An exposed strand edge offers a binder backbone hydrogen bonds, but those bonds alone say little about which side chains belong beside them. In this bacterial MaoC/PaaZ C-terminal domain-containing protein, the edge was studded with arginines and bordered by helices and loops bearing nonpolar groups, histidines and an aspartate. One small protein had to accommodate all of these.

Target sequence: MLSPSEKKPSVGEALQPLDAGRIARSTLAFFGPASGDYHPIHLDIDVARSAGCDDVFAHGMLSMAYLARVLTNWVDQRQIRTLRGRFTAVTPIFGRPICSAVVTQISESSDGEQIATLELTTQLEDGTQTIFGSATVAI

Starting binder, 80 residues: MSDDDGWEVTLYRYPNEDGSGFTMELEIKQGRDRDRPARVRASFPRPADPDAPISPEEREAQLFLFREAGAERLRRGALR

Structure prediction before any mutation:
Amino acid sequence: MLSPSEKKPSVGEALQPLDAGRIARSTLAFFGPASGDYHPIHLDIDVARSAGCDDVFAHGMLSMAYLARVLTNWVDQRQIRTLRGRFTAVTPIFGRPICSAVVTQISESSDGEQIATLELTTQLEDGTQTIFGSATVAI
Amino acid sequence: MSDDDGWEVTLYRYPNEDGSGFTMELEIKQGRDRDRPARVRASFPRPADPDAPISPEEREAQLFLFREAGAERLRRGALR
């Protein structure tokens, strides 16, 4: 597993996973004003149920923020050149996202920067994948 | 919601061509509206102290970008 003290990764190496912890109602209550995403489906169970859900669920951008933290636990956020995430399932209230990253390529940009390409996933504690993505990071 | 429809977010960070600073950009794509991606950009100046952590200007740009992306998704009726 790649640690923060290792500066030059190899293809196939994994970063330390991020356990984001169980998402509480207060987590979502704080994220709304922090992000500006006030959609009531994330806060009001009556709205969520009228839309066909059992309960509220996490903002997609909250899930992206957890995914970004896997990278920023390793590198300074200014080294991130791209971060892409495709949402494959909602993250329910009280879910526990586990974010993982594996280096899939080391290359050089036209500017001479060394670039690590990573494959990213977020899975709930029960194994449900919620995000599949990728990133490029200057190293 | 449909988890296989290609609801997708990409964040970019790149230097401005004129050397004035950097730009962060979010690209938001939704399923069958993929040919009409939403794009939200925020630019910020090169920090006065390049050795410092993230500057207040970059943090403000990040917050603005996040809020505008959230607003755009609400305008499109997106669910998470």

Every structure here was modelled, and every gain, loss or neutral effect was a computational estimate rather than a measurement.

The binder's first strand paired with target R81 through F87, while its first helix lay along the target segment around S35 and H39. Each step was built on the current lead, initially the starting design, and compared with it. All substitutions refer to the binder.

## Step 1: W7M and Y12R

Binder W7 had packed against target F87 and shared a backbone hydrogen bond with it, while Y12 rested on target T82. The predicted consequence of W7M and Y12R was roughly preserved binding, and neither was carried forward.

M7 kept both interactions, suggesting that a flexible nonpolar chain could replace the indole. R12 left T82 and brought positive charge near target R84, at no evident net cost.

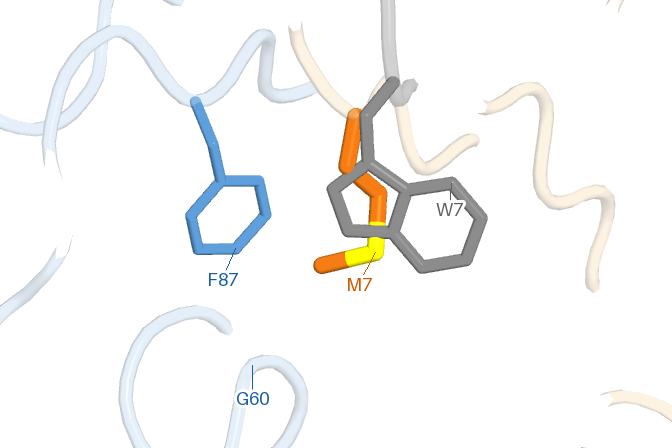
W7M near target G60 and F87, with the old side chain gray, the new one orange and target residues blue. The close-ups each come from a single predicted structure, whose polar contacts are dashed; the text goes by what most predictions agree on, which may be fewer bonds.

## Step 2: T10D and L11M

Binder T10 had lain against target R84, and L11 paired through its backbone with target L83. With T10D and L11M, predicted affinity fell sharply, and both were dropped.

D10 formed a salt bridge with R84, and M11 added packing on L83. Elsewhere, binder E8 gained a bridge to target R86, but packing on target R84, R78 and S35 was lost. The new ion pairs may not have repaid those losses.

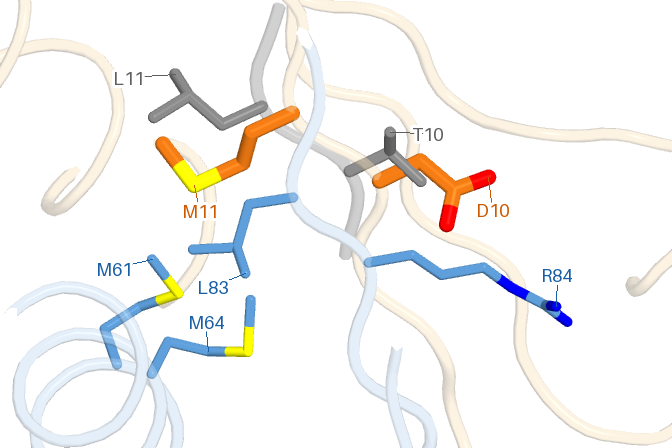
T10D and L11M with target M61, M64, L83 and R84.

## Step 3: D3N and R13W

Binder D3 had no steady partner. R13 had packed on target R78, hydrogen-bonded to its backbone and paired with target R81, despite their like charges. If D3N and R13W were made, the prediction ran, binding would be badly compromised. The lead stood.

N3 remained unengaged. W13 kept the strand pairing and reached target Q77 and I80, but lost both interactions with R78. Arginine's reach and hydrogen bonding may have outweighed the nearby repulsion.

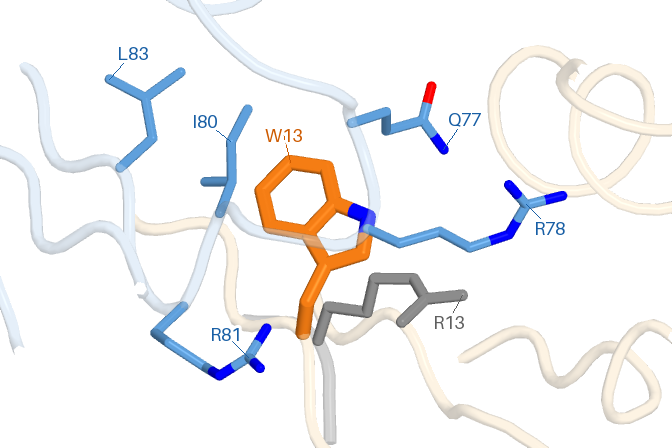
R13W with target Q77, R78, I80, R81 and L83.

## Step 4: E58Q and A78N

Binder E58 had only grazed target R78, and binder A78 had no lasting contact. The binder was changed by E58Q and A78N, and a severe predicted impairment followed, so neither was kept.

The variant could not be placed reliably on the target. Removing an acid near an arginine might have mattered, but such slight contacts did not explain so large a loss.

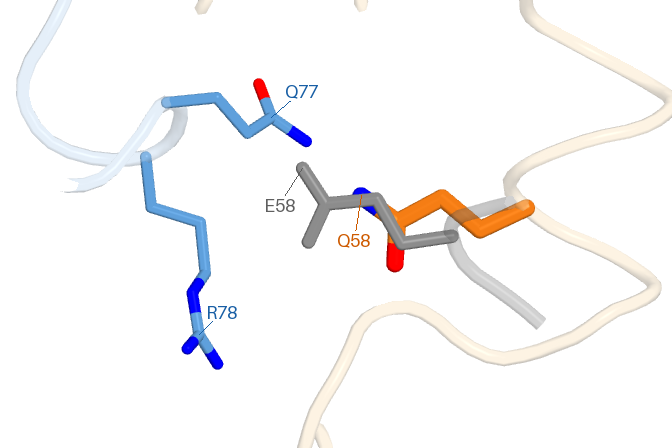
E58Q near target Q77 and R78.

## Step 5: V9Q, L11V and R67K

Binder V9 had packed against target M61 and M64 and paired with G85, while L11 paired with target L83. Binder R67 lay on target G36 and made a backbone hydrogen bond with S35. Under V9Q, L11V and R67K, the interface was predicted to become much weaker, and the set was discarded.

No dependable pose emerged. A polar amide against two methionines was a plausible liability, though its effect could not be separated from the others.

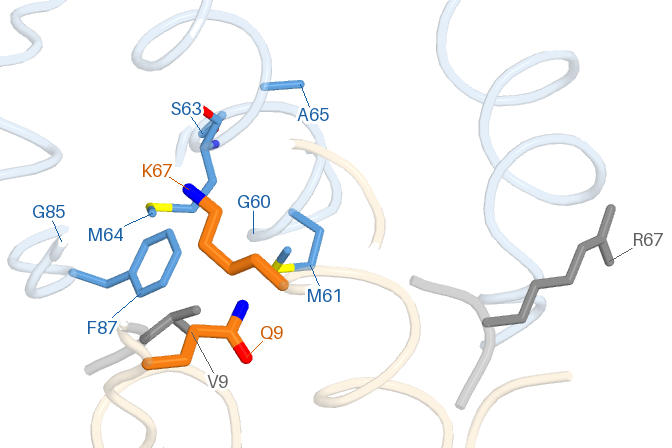
V9Q and R67K overlaid on the earlier design's pose, near target G60, M61, M64, G85 and F87.

## Step 6: P50W, P53D and L74Y

Binder P50 and P53 had brushed target R78, and L74 packed on target H39. The computed consequence of P50W, P53D and L74Y was greatly weakened binding, leaving the lead unchanged.

The bound arrangement was uncertain. Prolines restrict the backbone, so replacing two may have loosened the loop through which binder A52 hydrogen-bonded to R78. The bulkier tyrosine could also have contributed.

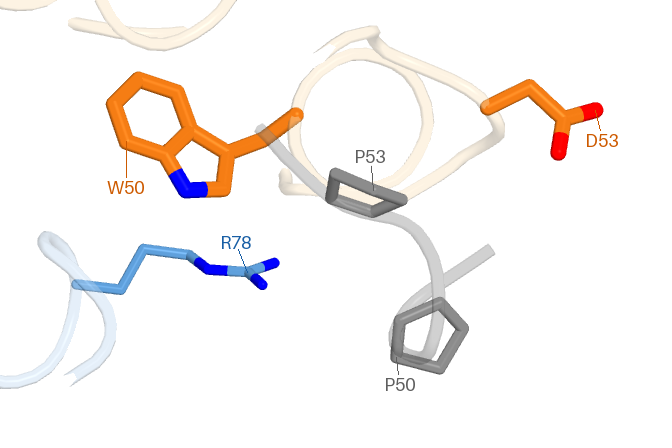
P50W and P53D overlaid on the earlier design's pose, beside target R78.

## Step 7: D3L and R67L

Binder D3 had been unengaged, whereas R67 met target S35 and G36. With D3L and R67L, predicted affinity dropped steeply, and the pair was set aside.

There was no trustworthy complex to inspect. Leucine at 67 may have suited the target's exposed polar backbone poorly, although D3L also traded a charge for a nonpolar group.

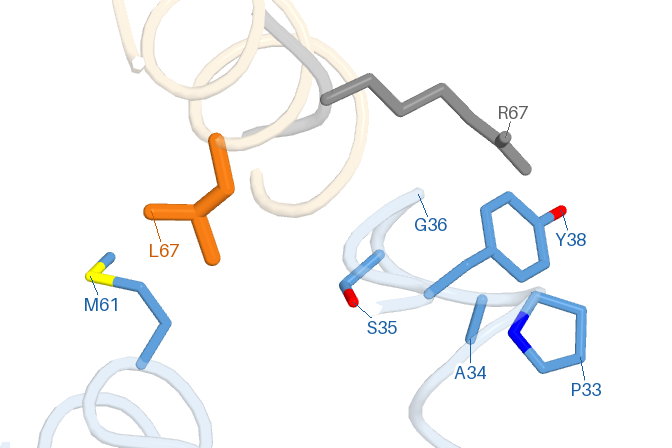
R67L overlaid on the earlier design's pose, near target P33, A34, S35, G36 and Y38.

## Step 8: Y12R and F66L

Binder Y12 had rested on target T82, and F66 on target F31, S35 and M61. Were Y12R and F66L made, binding was expected to improve. This variant became the current lead.

R12 only skimmed target R81 and T82, and L66 kept just the S35 contact. Binder E58 now packed on target R78, while R67 lost its backbone bond to S35. Leucine may have let the helix settle differently. Y12R had been part of a neutral pair in step 1, which pointed toward F66L without isolating it.

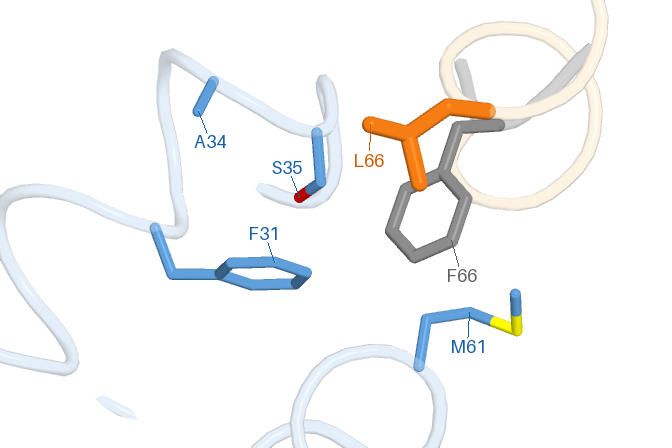
F66L with target F31, A34, S35 and M61.

## Step 9: E8K and T10V

In the current lead, binder E8 packed on target R84 and R86 and formed a salt bridge with R84, which T10 also touched. The binder was changed by E8K and T10V, and the prediction was a major impairment. Neither went forward.

The model found no convincing pose. Lysine would have put positive charge between two arginines, a likely repulsion, while valine removed a hydroxyl beside them.

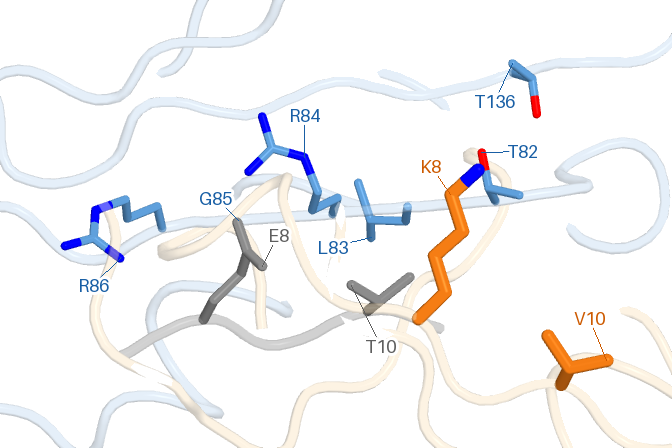
E8K and T10V overlaid on the earlier design's pose, along target T82 through R86.

## Step 10: L66A and R67Q

Binder L66 had packed on target S35, and R67 hydrogen-bonded to the backbone of target P33. Under L66A and R67Q, the modelled interface became far weaker, so the lead was retained.

The variant's placement was unresolved. Shortening both neighbors may have left too little nonpolar bulk at 66 and too little reach at 67 to seat the helix.

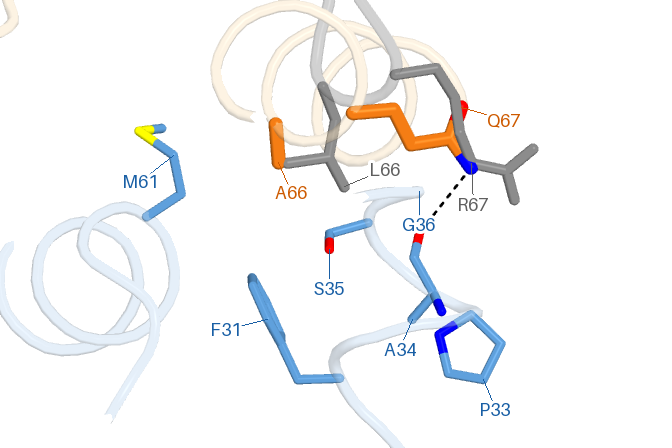
L66A and R67Q near target F31, P33, A34, S35, G36 and M61.

## Step 11: G6R, R12Y and L66F

Binder G6 had lightly touched target F87, R12 skimmed target R81 and T82, and L66 lay on target S35. The predicted consequence of G6R, R12Y and L66F was much weaker binding, and all were rejected.

Y12 regained target T82 and F66 packed on target M61, but binder E58 lost its packing on target R78. R6 sat near the like-charged target R86. That repulsion, the reversal of step 8, or both could have been responsible.

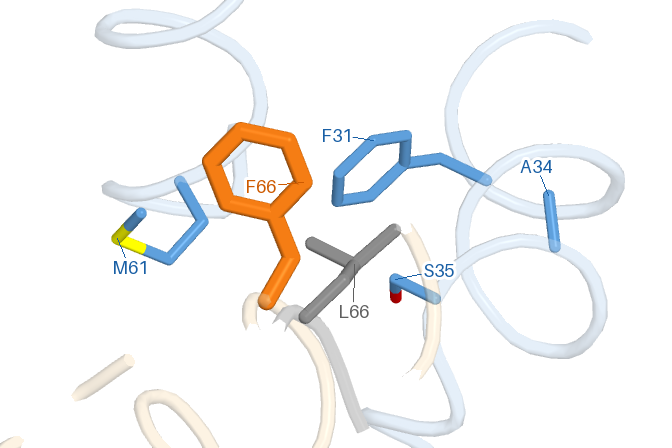
L66F with target F31, A34, S35 and M61.

## Step 12: G6F and R73K

Binder G6 and R73 had made only glancing contact with target F87 and D37, respectively. With G6F and R73K, predicted affinity rose, and both entered the current lead.

F6 packed on target R86, where an aromatic ring could lie without charge repulsion. K73 packed on target D37, formed a salt bridge with it and hydrogen-bonded to H42, so the shorter cation apparently fitted this spot better. Binder R80 also gained a backbone bond with target G60, although E8 lost its bridge to target R84.

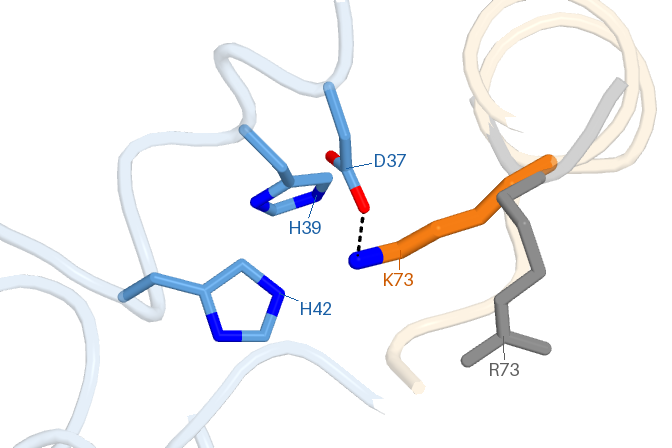
R73K with target D37, H39 and H42.

## Step 13: W7M, G70A and R80L

Binder W7 had packed on target G60, M61 and F87, while G70 hardly met target S35 through D37. Binder R80 lay on target F87, A89 and V90, with hydrogen bonds to the backbones of G60 and A89. If W7M, G70A and R80L were made, binding would probably be improved, according to the model. All three joined the current lead.

M7 preserved the tryptophan's contacts. A70 packed on target G36 and D37, plausibly filling a small gap while stabilizing the helix. L80 kept the G60 bond and packed on target F57, G60 and F87, a nonpolar patch that seemed suited to leucine. The credit remained shared.

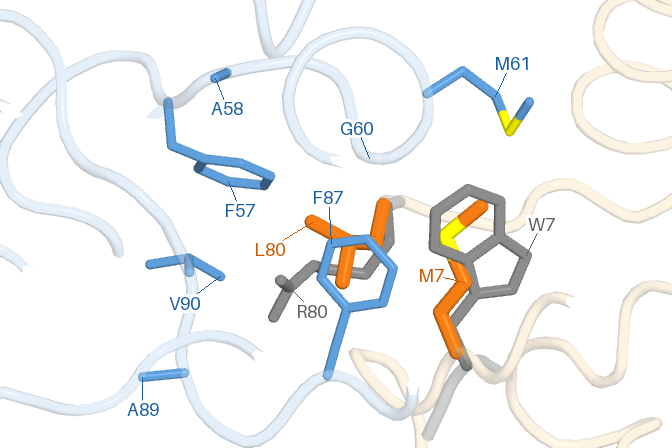
R80L and W7M with target F57, G60, M61, F87, A89 and V90.

## Step 14: R67W, A70S and L74A

Binder R67 had hydrogen-bonded to the backbone of target A34 and packed on S35. A70 lay on target G36 and D37, and L74 on target Y38 and H39. The binder was changed by R67W, A70S and L74A, with heavy impairment predicted. None was kept.

W67 packed on S35 and G36 but lost the hydrogen bond, S70 bonded to the S35 backbone, and A74 lost contact. Binder Q62 also lost its bond to target Q77, and M7 left target G60 and M61, suggesting a wider disturbance.

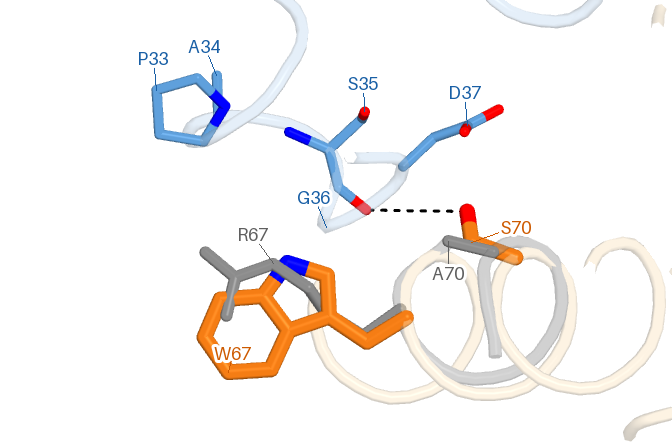
R67W and A70S along target P33 through D37.

## Step 15: E8Q and L63A

Binder E8 had again bridged to target R84 and packed on R86, while L63 just reached target A34. Under E8Q and L63A, the interface was expected to be neither appreciably stronger nor weaker, and the lead stayed.

Q8 kept the R86 packing without the salt bridge, and A63 touched nothing steadily. The bridge thus looked dispensable. Set beside step 9, this suggested that avoiding positive charge here mattered more than supplying negative charge.

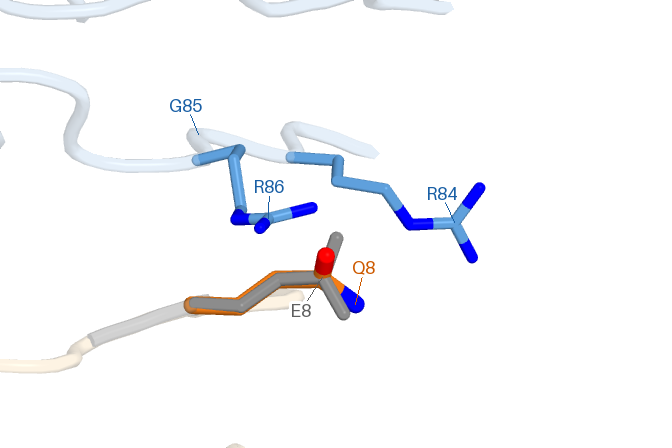
E8Q with target R84, G85 and R86.

## Step 16: R12H and L74A

Binder R12 had skimmed target R81 and T82, and L74 packed on target Y38 and H39. The predicted consequence of R12H and L74A was essentially preserved binding, so neither was adopted.

H12 packed on T82, while A74 lost its contacts. Unless the effects cancelled, both positions were tolerant, which made R67W and A70S the likelier causes of the loss in step 14.

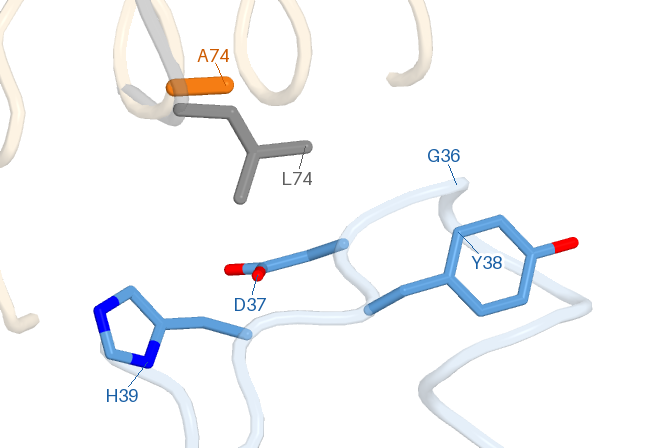
L74A beside target G36, D37, Y38 and H39.

## What the predictions favored

The best design came from step 13 and carried G6F, W7M, Y12R, F66L, G70A, R73K and R80L. Its modelled interface was confident, and its predicted binding was far better than that of the start.

Final sequence: MSDDDFMEVTLRRYPNEDGSGFTMELEIKQGRDRDRPARVRASFPRPADPDAPISPEEREAQLFLLREAAAEKLRRGALL

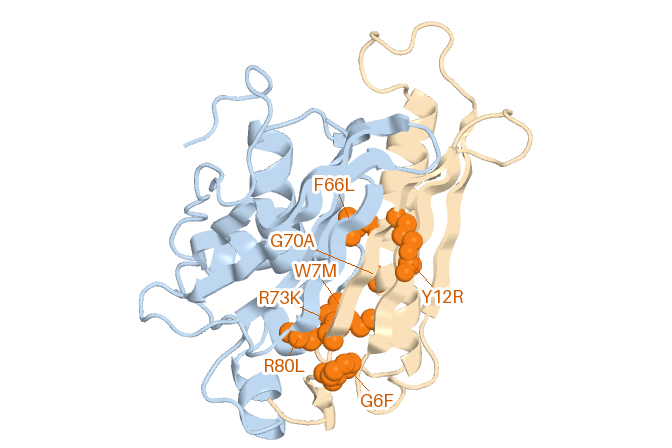
The whole final complex, with the target pale blue, the binder pale orange and side chains that differ from the start as orange spheres.

The predictions favored a strand whose positions 7, 9, 11 and 13 paired with target F87, G85, L83 and R81. It carried nonpolar side chains at 7 and 9 against target M61, glutamate or glutamine at 8, and arginine at 13 against target R78. On the helix, they favored leucine at 66, arginine at 67 to reach the target backbone, alanine at 70, and lysine at 73 for target D37 and H42. A terminal leucine covered target F57 and F87. Binder positions 12, 63 and 74 appeared more forgiving.

Because substitutions came in groups, these preferences remained inferences. The predictions argued against positive charge at binder 6 or 8, a polar group at 9, and replacing R13, R67 or the loop prolines. They also cautioned against judging a design by an added salt bridge when packing elsewhere was lost.